The target was the dinitrogenase iron-molybdenum cofactor biosynthesis protein, or possibly one domain of it.

Target sequence: MKICVTATGPGLEAPADPRFGRCAYFVIVDVDTMVAESISNSSASAASGAGIQAAQTIANAGAAALITGNIGPNAAETLKAAGVKVYLASGGTVREAVERFKKGELTETSSASVQPHSGMGRGGGRGGGRGGGRGQGGQNR

Starting nanobody, numbered sequentially along the chain: DVQLVESGGGLVQPGGSLRLSCAASESISSFKVMAWYRQGPGEQRELVAVITSGGSGIYADSVKGRFTISRDNAKNMVYLLMSNLRPEDTAVYYCNRLSDGPWGQGTQVTVSS

Predicted complex (target, then binder):
Amino acid sequence: MKICVTATGPGLEAPADPRFGRCAYFVIVDVDTMVAESISNSSASAASGAGIQAAQTIANAGAAALITGNIGPNAAETLKAAGVKVYLASGGTVREAVERFKKGELTETSSASVQPHSGMGRGGGRGGGRGGGRGQGGQNR
Amino acid sequence: DVQLVESGGGLVQPGGSLRLSCAASESISSFKVMAWYRQGPGEQRELVAVITSGGSGIYADSVKGRFTISRDNAKNMVYLLMSNLRPEDTAVYYCNRLSDGPWGQGTQVTVSS
């Protein structure tokens, strides 16, 4: 059984990347052998549709499941329709995410997730700081 | 080594319709997701729609409600029915099973009054 983890670099020791459509790498892991194949994400720079493009890539690479931090609605719909189950996890390495999956510690999601980013979660600024005065328009997402 | 050949493009007036075809050199039944992309003048290639092996179509917001993707596994064909075309739909259209290529020559769609 092959699963995909979104990552910032190649291999099992890479940090997991919370972004699905714009992550740096897809790490495809055979959960029985722990052999990993790493695919550089060519959709990361797409003007639009990066999540759907990423979903096309991992579904056609033979992944039966995806572990990522968040995922847009069109990407989630594409993966569901392609028979790829989606699991949400935060932090750690690719190896740690796979081990949690094998232990049944992750819960399948059926819908999109988008992390809030109206100034929260950056540099410790959760609600007291500014969301980003000068350059904040919709760009602080 | 799968070859995909696009056809069915042409010149059409705004509000018109076209059906694009994608012929595959081998069986497409094993491809979980097939897609149409397009590239307008001076623009990056962008996703238009995907079709899953189960027959579900998922669309970019810019074409939702106007375009319909379908597949015929027995004929190794993928189709894009485009309705209510607008000048902004002018592009070369490509079908593909991988988001990073290789790309065929595509088929030109021109929407002009």
């Amino acid at each position: 059984m092959k699963i995909c983890v979104t990552a910032t670099g190649p291999g099992l020791e890479a940090p997991a990347d919370p972004r699905f459509g714009r992550c740096a790498y897809f790490v495809i892991v055979d959960v029985d052998t722990m052999v990993a194949e790493s695919i550089s994400n060519s959709s990361a720079s797409a003007a639009s549709g990066a999540g759907i493009q990423a979903a096309q890539t991992i579904a056609n690479a033979g992944a039966a499941a995806l572990i990522t931090g968040n995922i847009g609605p069109n990407a989630a719909e594409t993966l569901k329709a392609a028979g790829v189950k989606v699991y949400l996890a935060s932090g750690g390495t690719v190896r740690e995410a796979v081990e949690r999956f094998k232990k049944g510690e992750l819960t399948e999601t059926s819908s999109a997730s988008v992390q809030p980013h109206s100034g929260m979660g950056r540099g410790g600024g959760r609600g007291g700081g500014r969301g980003g005065g000068r350059g904040q328009g919709g760009q602080n997402r | 080594d799968v070859q995909l050949v696009e056809s069915g493009g042409g010149l059409v007036q705004p509000g018109g319709s076209l059906r694009l075809s994608c012929a595959a050199s081998e069986s497409i039944s094993s491809f979980k997701v097939m897609a149409w992309y397009r590239q307008g003048p001076g623009e990056q290639r962008e996703l238009v729609a995907v079709i899953t092996s189960g027959g579900s179509g998922i669309y970019a917001d810019s074409v939702k409600g106007r375009f319909t993707i379908s597949r015929d596994n027995a004929k190794n064909m993928v189709y894009l029915l485009m309705s209510n075309l607008r000048p902004e739909d002018t592009a070369v259209y490509y079908c593909n099973r991988l988001s990073d290529g290789p790309w065929g020559q595509g088929t030109q769609v021109t929407v002009s009054s």

All structures and effects on binding described here are computed estimates, and experiments would be needed to confirm them.

## V50T

The first mutant carried V50T in the nanobody's CDR2, where the valine packed against I52 on a target helix. The substitution was predicted to weaken binding, and the starting design remained the template. The model could not place the mutant reliably. Threonine is about the size of valine but trades a methyl for a hydroxyl, probably a poor match for the nonpolar I52.

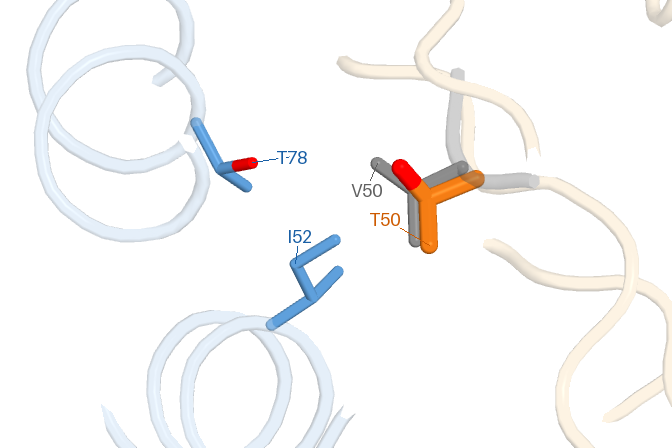
V50T beside target I52 and T78, with the old side chain in gray, the new one in orange and target residues in blue. Throughout, dashed lines are the polar contacts of just the one model drawn; the description keeps to bonds found in a majority of the models.

## K32N

In CDR1, K32 lay against target A59 and hydrogen-bonded through its backbone to target N60. K32N was computed to be unfavorable and was dropped. No dependable complex emerged. Asparagine can offer the same backbone bond, so the loss of lysine's reach or charge was the likelier cause.

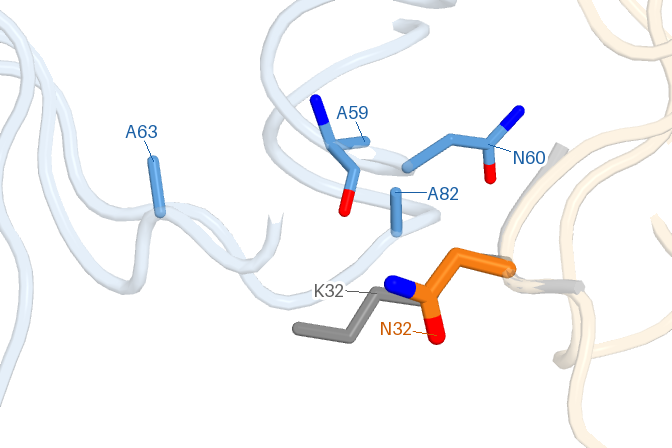
K32N laid onto the template's pose, with target A59, N60, A63 and A82.

## S56I

S56I replaced a CDR2 serine that only grazed target A81. The mutant was less likely to bind, by the model, and was set aside. Its position on the target was uncertain, and so marginal a starting contact did not explain the loss.

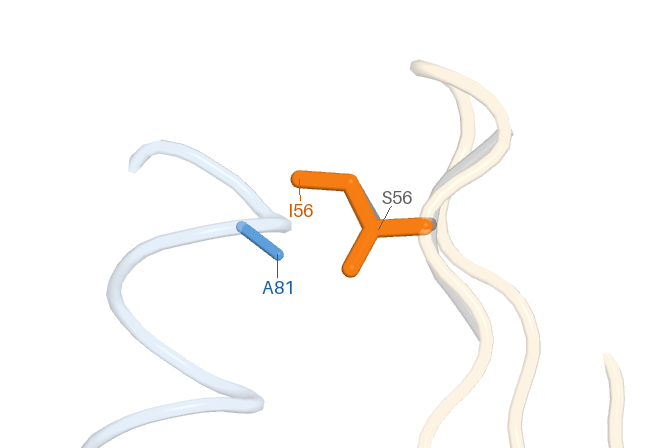
S56I laid onto the template's pose, near target A81.

## V33I, T52R and D100T

This mutant combined V33I in CDR1, T52R in CDR2 and D100T in CDR3. V33 packed on target Q56 and made a backbone hydrogen bond to N60, T52 rested on target A81 and A82, and D100 brushed target S42.

The combination was predicted to impair binding and was not kept. It gave no trustworthy arrangement to inspect. A long, charged arginine may have been awkward against the small alanines, but the substitutions could not be judged separately.

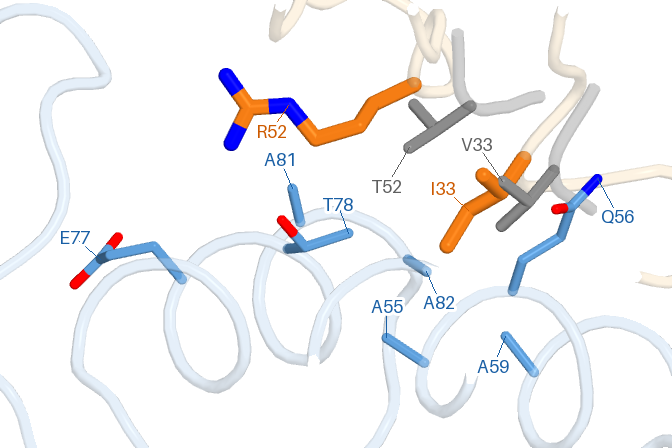
V33I and T52R, with target A55, Q56, A59, E77, T78, A81 and A82.

## N96Y

N96, at the base of CDR3, formed a backbone hydrogen bond with target Q56. The N96Y mutant was expected to be a weaker binder, so the template stood. The model found no convincing way to dock it. A backbone bond requires a close approach, which the bulky tyrosine ring may have obstructed.

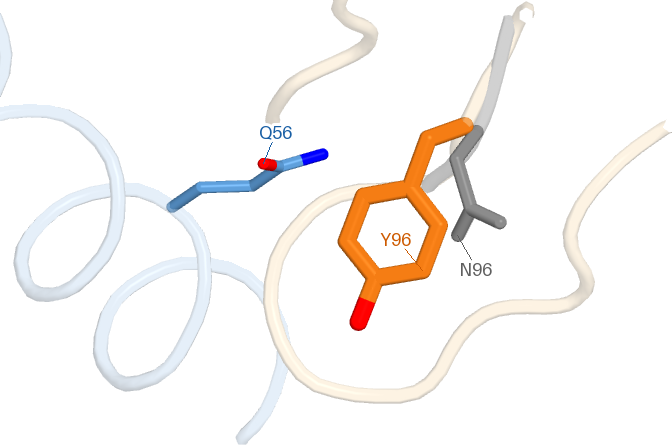
N96Y laid onto the template's pose, beside target Q56.

## S99K

Further along CDR3, S99 packed against target Q53 and hydrogen-bonded to target T57. S99K was computed to be unfavorable and was discarded. Here too the complex was poorly defined. Serine sat close to the target helix, and there may have been too little room for a long, charged lysine.

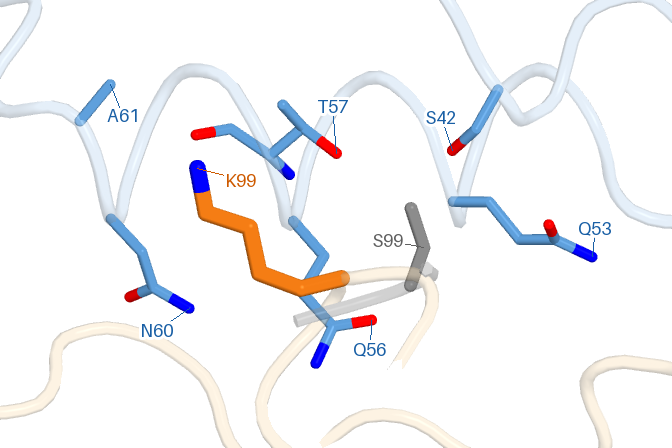
S99K laid onto the template's pose, with target S42, Q53, Q56, T57, N60 and A61.

## L98R

L98R changed a CDR3 leucine that made only glancing contact with target Q56 and N60. It was predicted to strengthen binding, and this mutant became the template. The arginine merely brushed Q56, so direct contacts did not account for the gain. Possibly a charged side chain suited this peripheral position better than a hydrophobic one.

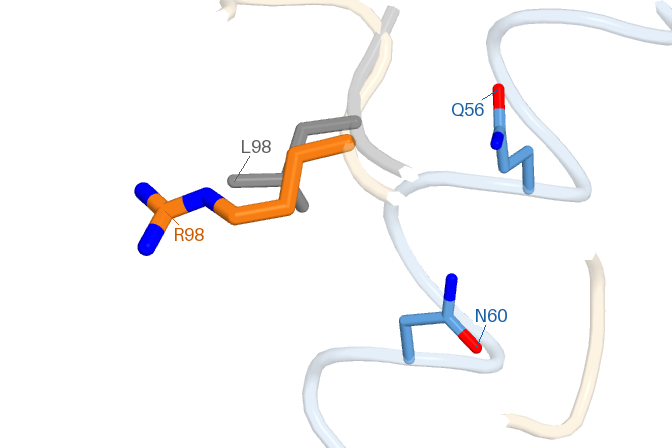
L98R near target Q56 and N60.

## K32R, S99A and D100Q

K32R in CDR1 came together with S99A and D100Q in CDR3. In the template, K32 packed on target A59 and bonded through its backbone to N60, S99 hydrogen-bonded to target T57, and D100 skimmed target S42. The mutant was expected to be a stronger binder, and all three substitutions were carried forward.

R32 kept the lysine's contacts and added hydrogen bonds to the backbone of target A59, A63 and A82. Arginine's guanidinium group can donate to several carbonyls at once, which suits the exposed backbone near helix ends. A99 gave up the bond to T57 and packed on target Q53, while Q100 settled against S42. The arginine's network was an attractive explanation, although no mutant isolated its contribution.

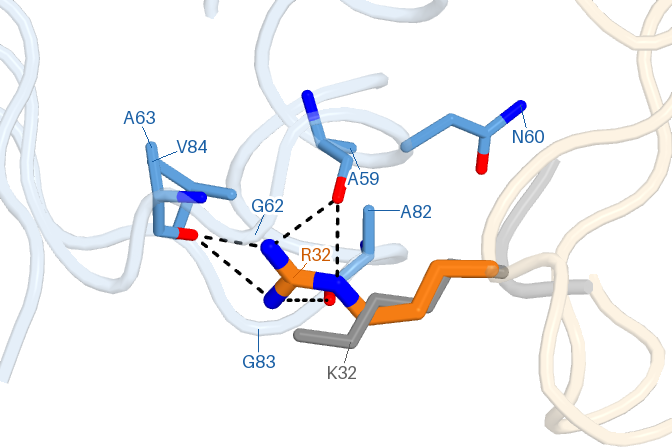
K32R with target A59, N60, G62, A63, A82, G83 and V84.

## R97K

R97 in CDR3 used its backbone to hydrogen-bond with target Q56 and N60. R97K was predicted to leave binding about the same, and the template kept its arginine. Lysine preserved these bonds along with the positive charge, consistent with a contact that depended mainly on the main chain.

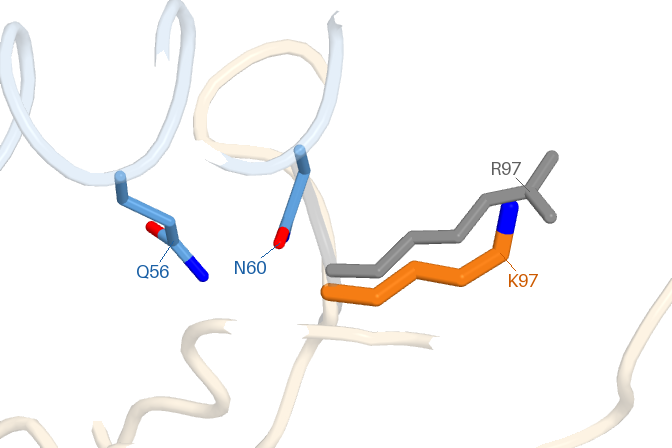
R97K beside target Q56 and N60.

## I58T

The CDR2 residue I58 packed against E77 and T78 on a target helix. I58T was predicted to impair binding and was not adopted. Threonine still touched E77 but no longer packed on T78. The shorter, more polar side chain probably covered less of the helix, with no new interaction in this mutant to compensate.

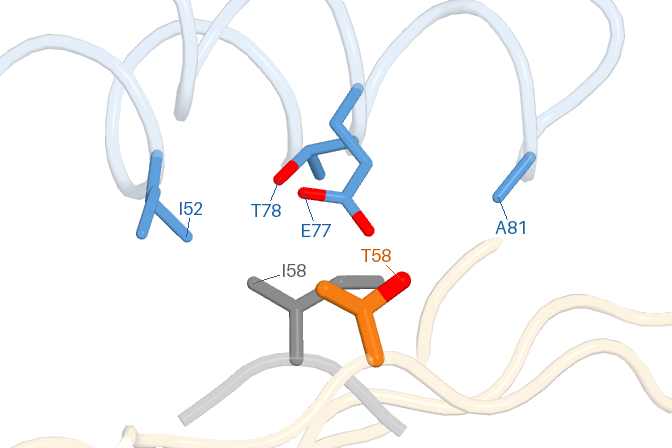
I58T with target I52, E77, T78 and A81.

## R32I, R97M and R98E

R32I, R97M and R98E each replaced a nanobody arginine. R32 held the backbone of target A59, A63 and A82, R97 made main-chain bonds to target Q56 and N60, and R98 lightly touched Q56. Together they were predicted to weaken binding greatly, and the template was unchanged.

I32 packed on A59 and A82 and kept its backbone bond to N60, but its hydrocarbon side chain could not replace arginine's hydrogen bonds. M97 and E98 made the same contacts as their predecessors. That pointed toward position 32, although the large overall loss of positive charge could also have mattered.

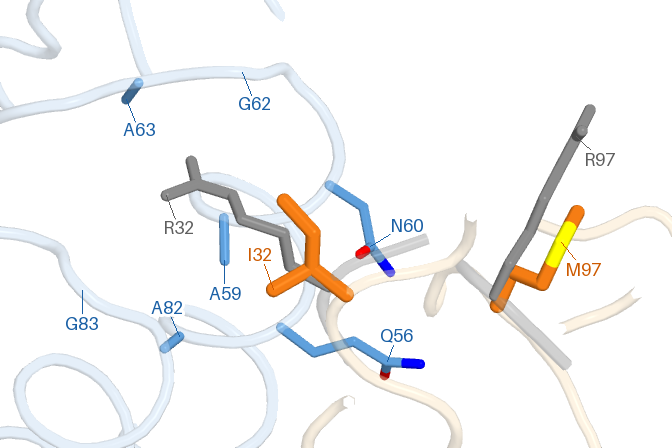
R32I and R97M, with target Q56, A59, N60, G62, A63, A82 and G83.

## F31V

F31 in CDR1 sat at the edge of the interface, just reaching target N60. F31V was computed to be favorable and entered the template. Valine touched N60 just as lightly, so the contacts offered no explanation. A compact, branched residue may have helped the loop position its neighbor R32.

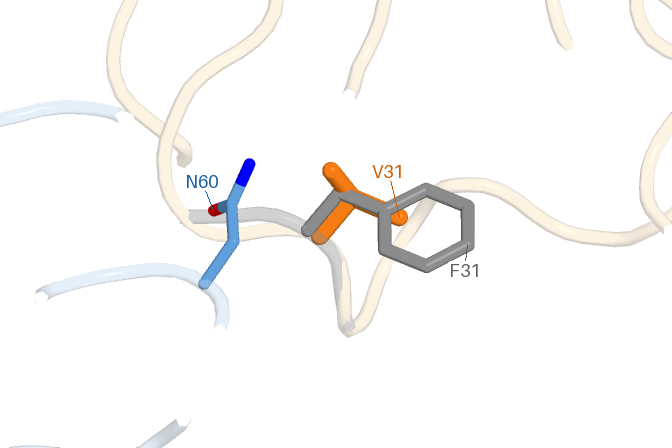
F31V near target N60.

## V33I

V33I was next tested alone, at a CDR1 position that packed on target Q56 and made backbone hydrogen bonds to Q56 and N60. The substitution was computed to be roughly neutral, and valine stayed. Isoleucine retained those contacts and also reached target A59 and A82. There appeared to be room for the extra carbon, but little to gain from it.

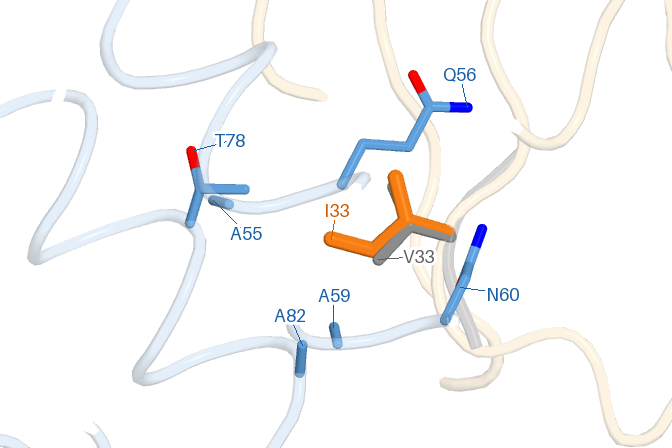
V33I with target A55, Q56, A59, N60, T78 and A82.

## T52F

T52F put an aromatic ring in place of the CDR2 threonine resting on target A81 and A82. This mutant was less likely to bind, by the model, and was not retained.

Phenylalanine kept those contacts and extended to target T78. Elsewhere, nanobody L47 gained packing on target Q53 while nanobody A99 lost it, suggesting that the ring nudged the whole binder. Taken with the earlier mutant containing T52R, this hinted that the alanine patch preferred a small partner.

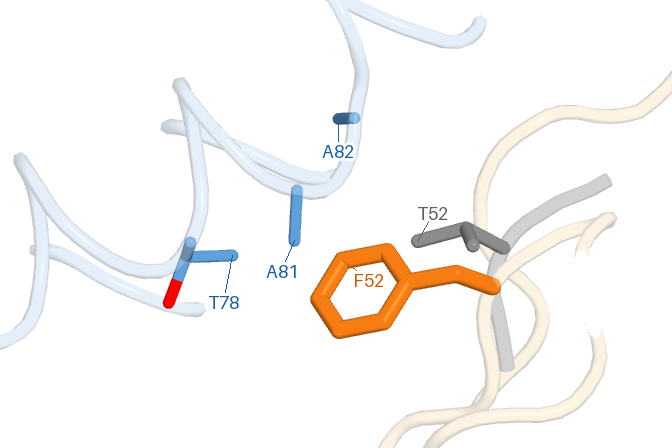
T52F against target T78, A81 and A82.

## V31G, R32H and A35S

V31G, R32H and A35S all fell in CDR1. V31 and A35 had only slight contact with target N60 and Q56, respectively, whereas R32 bonded to the backbone of target A59, A63 and A82. The mutant was expected to be a much weaker binder and was dropped.

The nanobody adopted a different pose, in which G31 and H32 had no consistent contact with the target and S35 grazed target A81. Histidine lacks arginine's reach and glycine can loosen a loop, so either might have dislodged CDR1; a role for the serine could not be excluded.

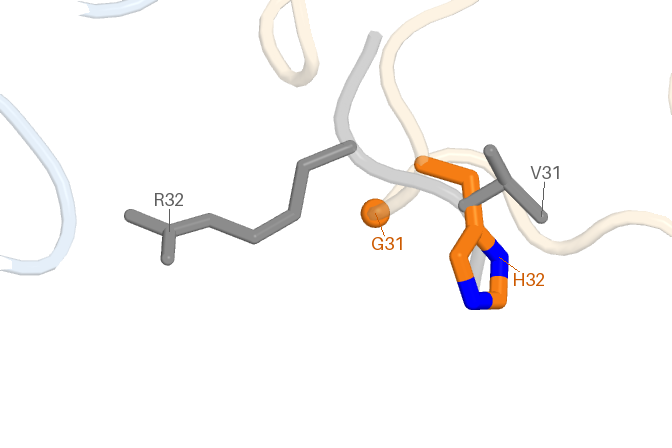
R32H and V31G, with the template laid onto the mutant's pose and no target residue near enough to draw.

## V33I, A35G and I58T

Here V33I and A35G in CDR1 accompanied I58T in CDR2. V33 packed on target Q56 and bonded through its backbone to Q56 and N60, A35 brushed Q56, and I58 now lay against target I52, E77 and T78. The mutant was about as likely to bind as the template, by the model, and did not replace it.

I33 again reached target A59 and A82, G35 still grazed Q56, and nanobody L47 picked up target Q53. T58 kept the contact with I52 and hydrogen-bonded to T78, though it lost the packing on E77 and T78. These gains may have offset the cost seen for I58T alone, but the template had also changed since then.

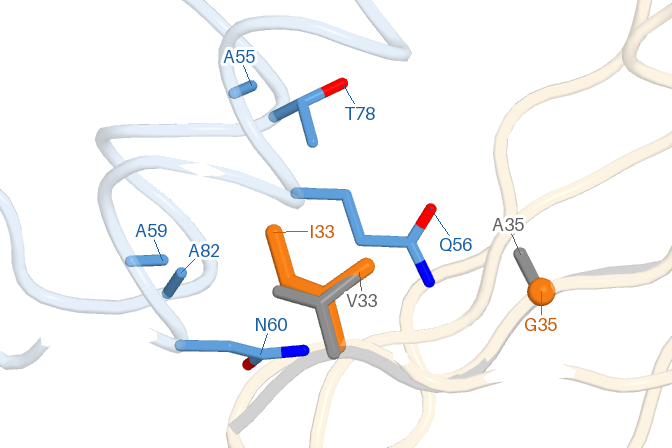
V33I and A35G, with target A55, Q56, A59, N60, T78 and A82.

## R97K with V31 present

R97K was repeated on the template containing V31, where R97 still made backbone hydrogen bonds to target Q56 and N60. Again no appreciable change in binding was predicted, and arginine was retained. Lysine reproduced the bonds, supporting the view that either basic side chain could serve here.

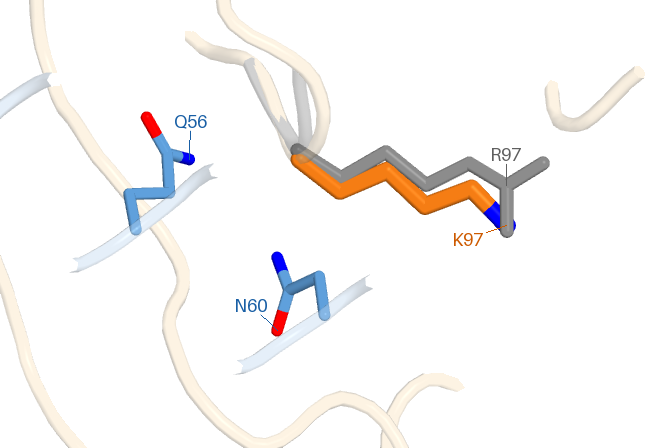
R97K with target Q56 and N60.

## V31N, A35H and Y59F

This mutant paired V31N and A35H in CDR1 with Y59F in CDR2. V31 lightly touched target N60, A35 lightly touched target Q56, and nanobody Y59 had no persistent contact with the target. The combination was computed to be strongly unfavorable and was not kept.

The model could not settle on a complex. Histidine may have crowded Q56 where alanine had fitted, but the other substitutions could equally have disturbed their loops.

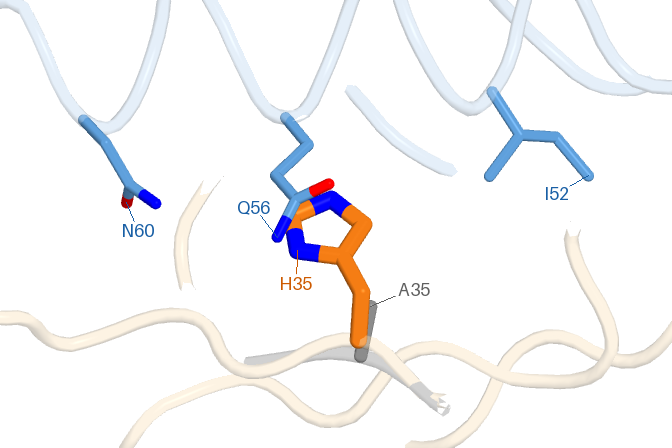
A35H laid onto the template's pose, with target I52, Q56 and N60.

## The resulting design and the target's preferences

The best design was the template carrying F31V, K32R, L98R, S99A and D100Q. It was expected to be a much stronger binder than the starting nanobody, although its modelled interface was only moderately confident.

Final sequence: DVQLVESGGGLVQPGGSLRLSCAASESISSVRVMAWYRQGPGEQRELVAVITSGGSGIYADSVKGRFTISRDNAKNMVYLLMSNLRPEDTAVYYCNRRAQGPWGQGTQVTVSS

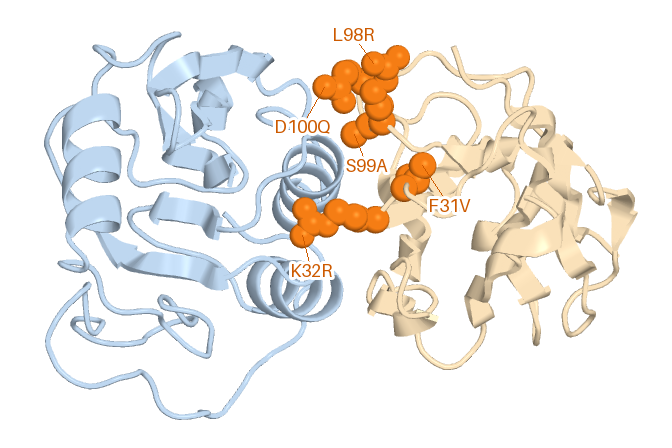
The whole final complex, with the target in pale blue, the nanobody in pale orange and the side chains that differ from the start as orange spheres.

The predictions favored a binder that held target Q56 and N60 largely through its own backbone, at positions 32, 33, 96 and 97. Framework Y37 added a hydrogen bond to Q56 and packed on target Q53. Position 33 accepted valine or isoleucine, and position 97 arginine or lysine. At position 32 the preference appeared to be arginine, which reached the backbone of target A59, A63 and A82, though it was only ever introduced or removed alongside other substitutions.

Beside this polar network, the model favored aliphatic side chains, with nanobody L47, V50 and I58 covering target I52, and I58 extending to target E77 and T78. Small residues suited the close approaches, with nanobody T52 on target A81 and A82 and nanobody A99 on target Q53. At the rim, valine at 31 and arginine at 98 were each predicted to improve binding, for reasons their contacts did not reveal.

The predictions argued against shorter side chains at 32, threonine at 50, isoleucine at 56 and large residues at 52, 96, 99 and possibly 35. Threonine at 58 was tolerated only in combination. Extra packing alone, as with V33I and T52F, did not make for a better predicted binder.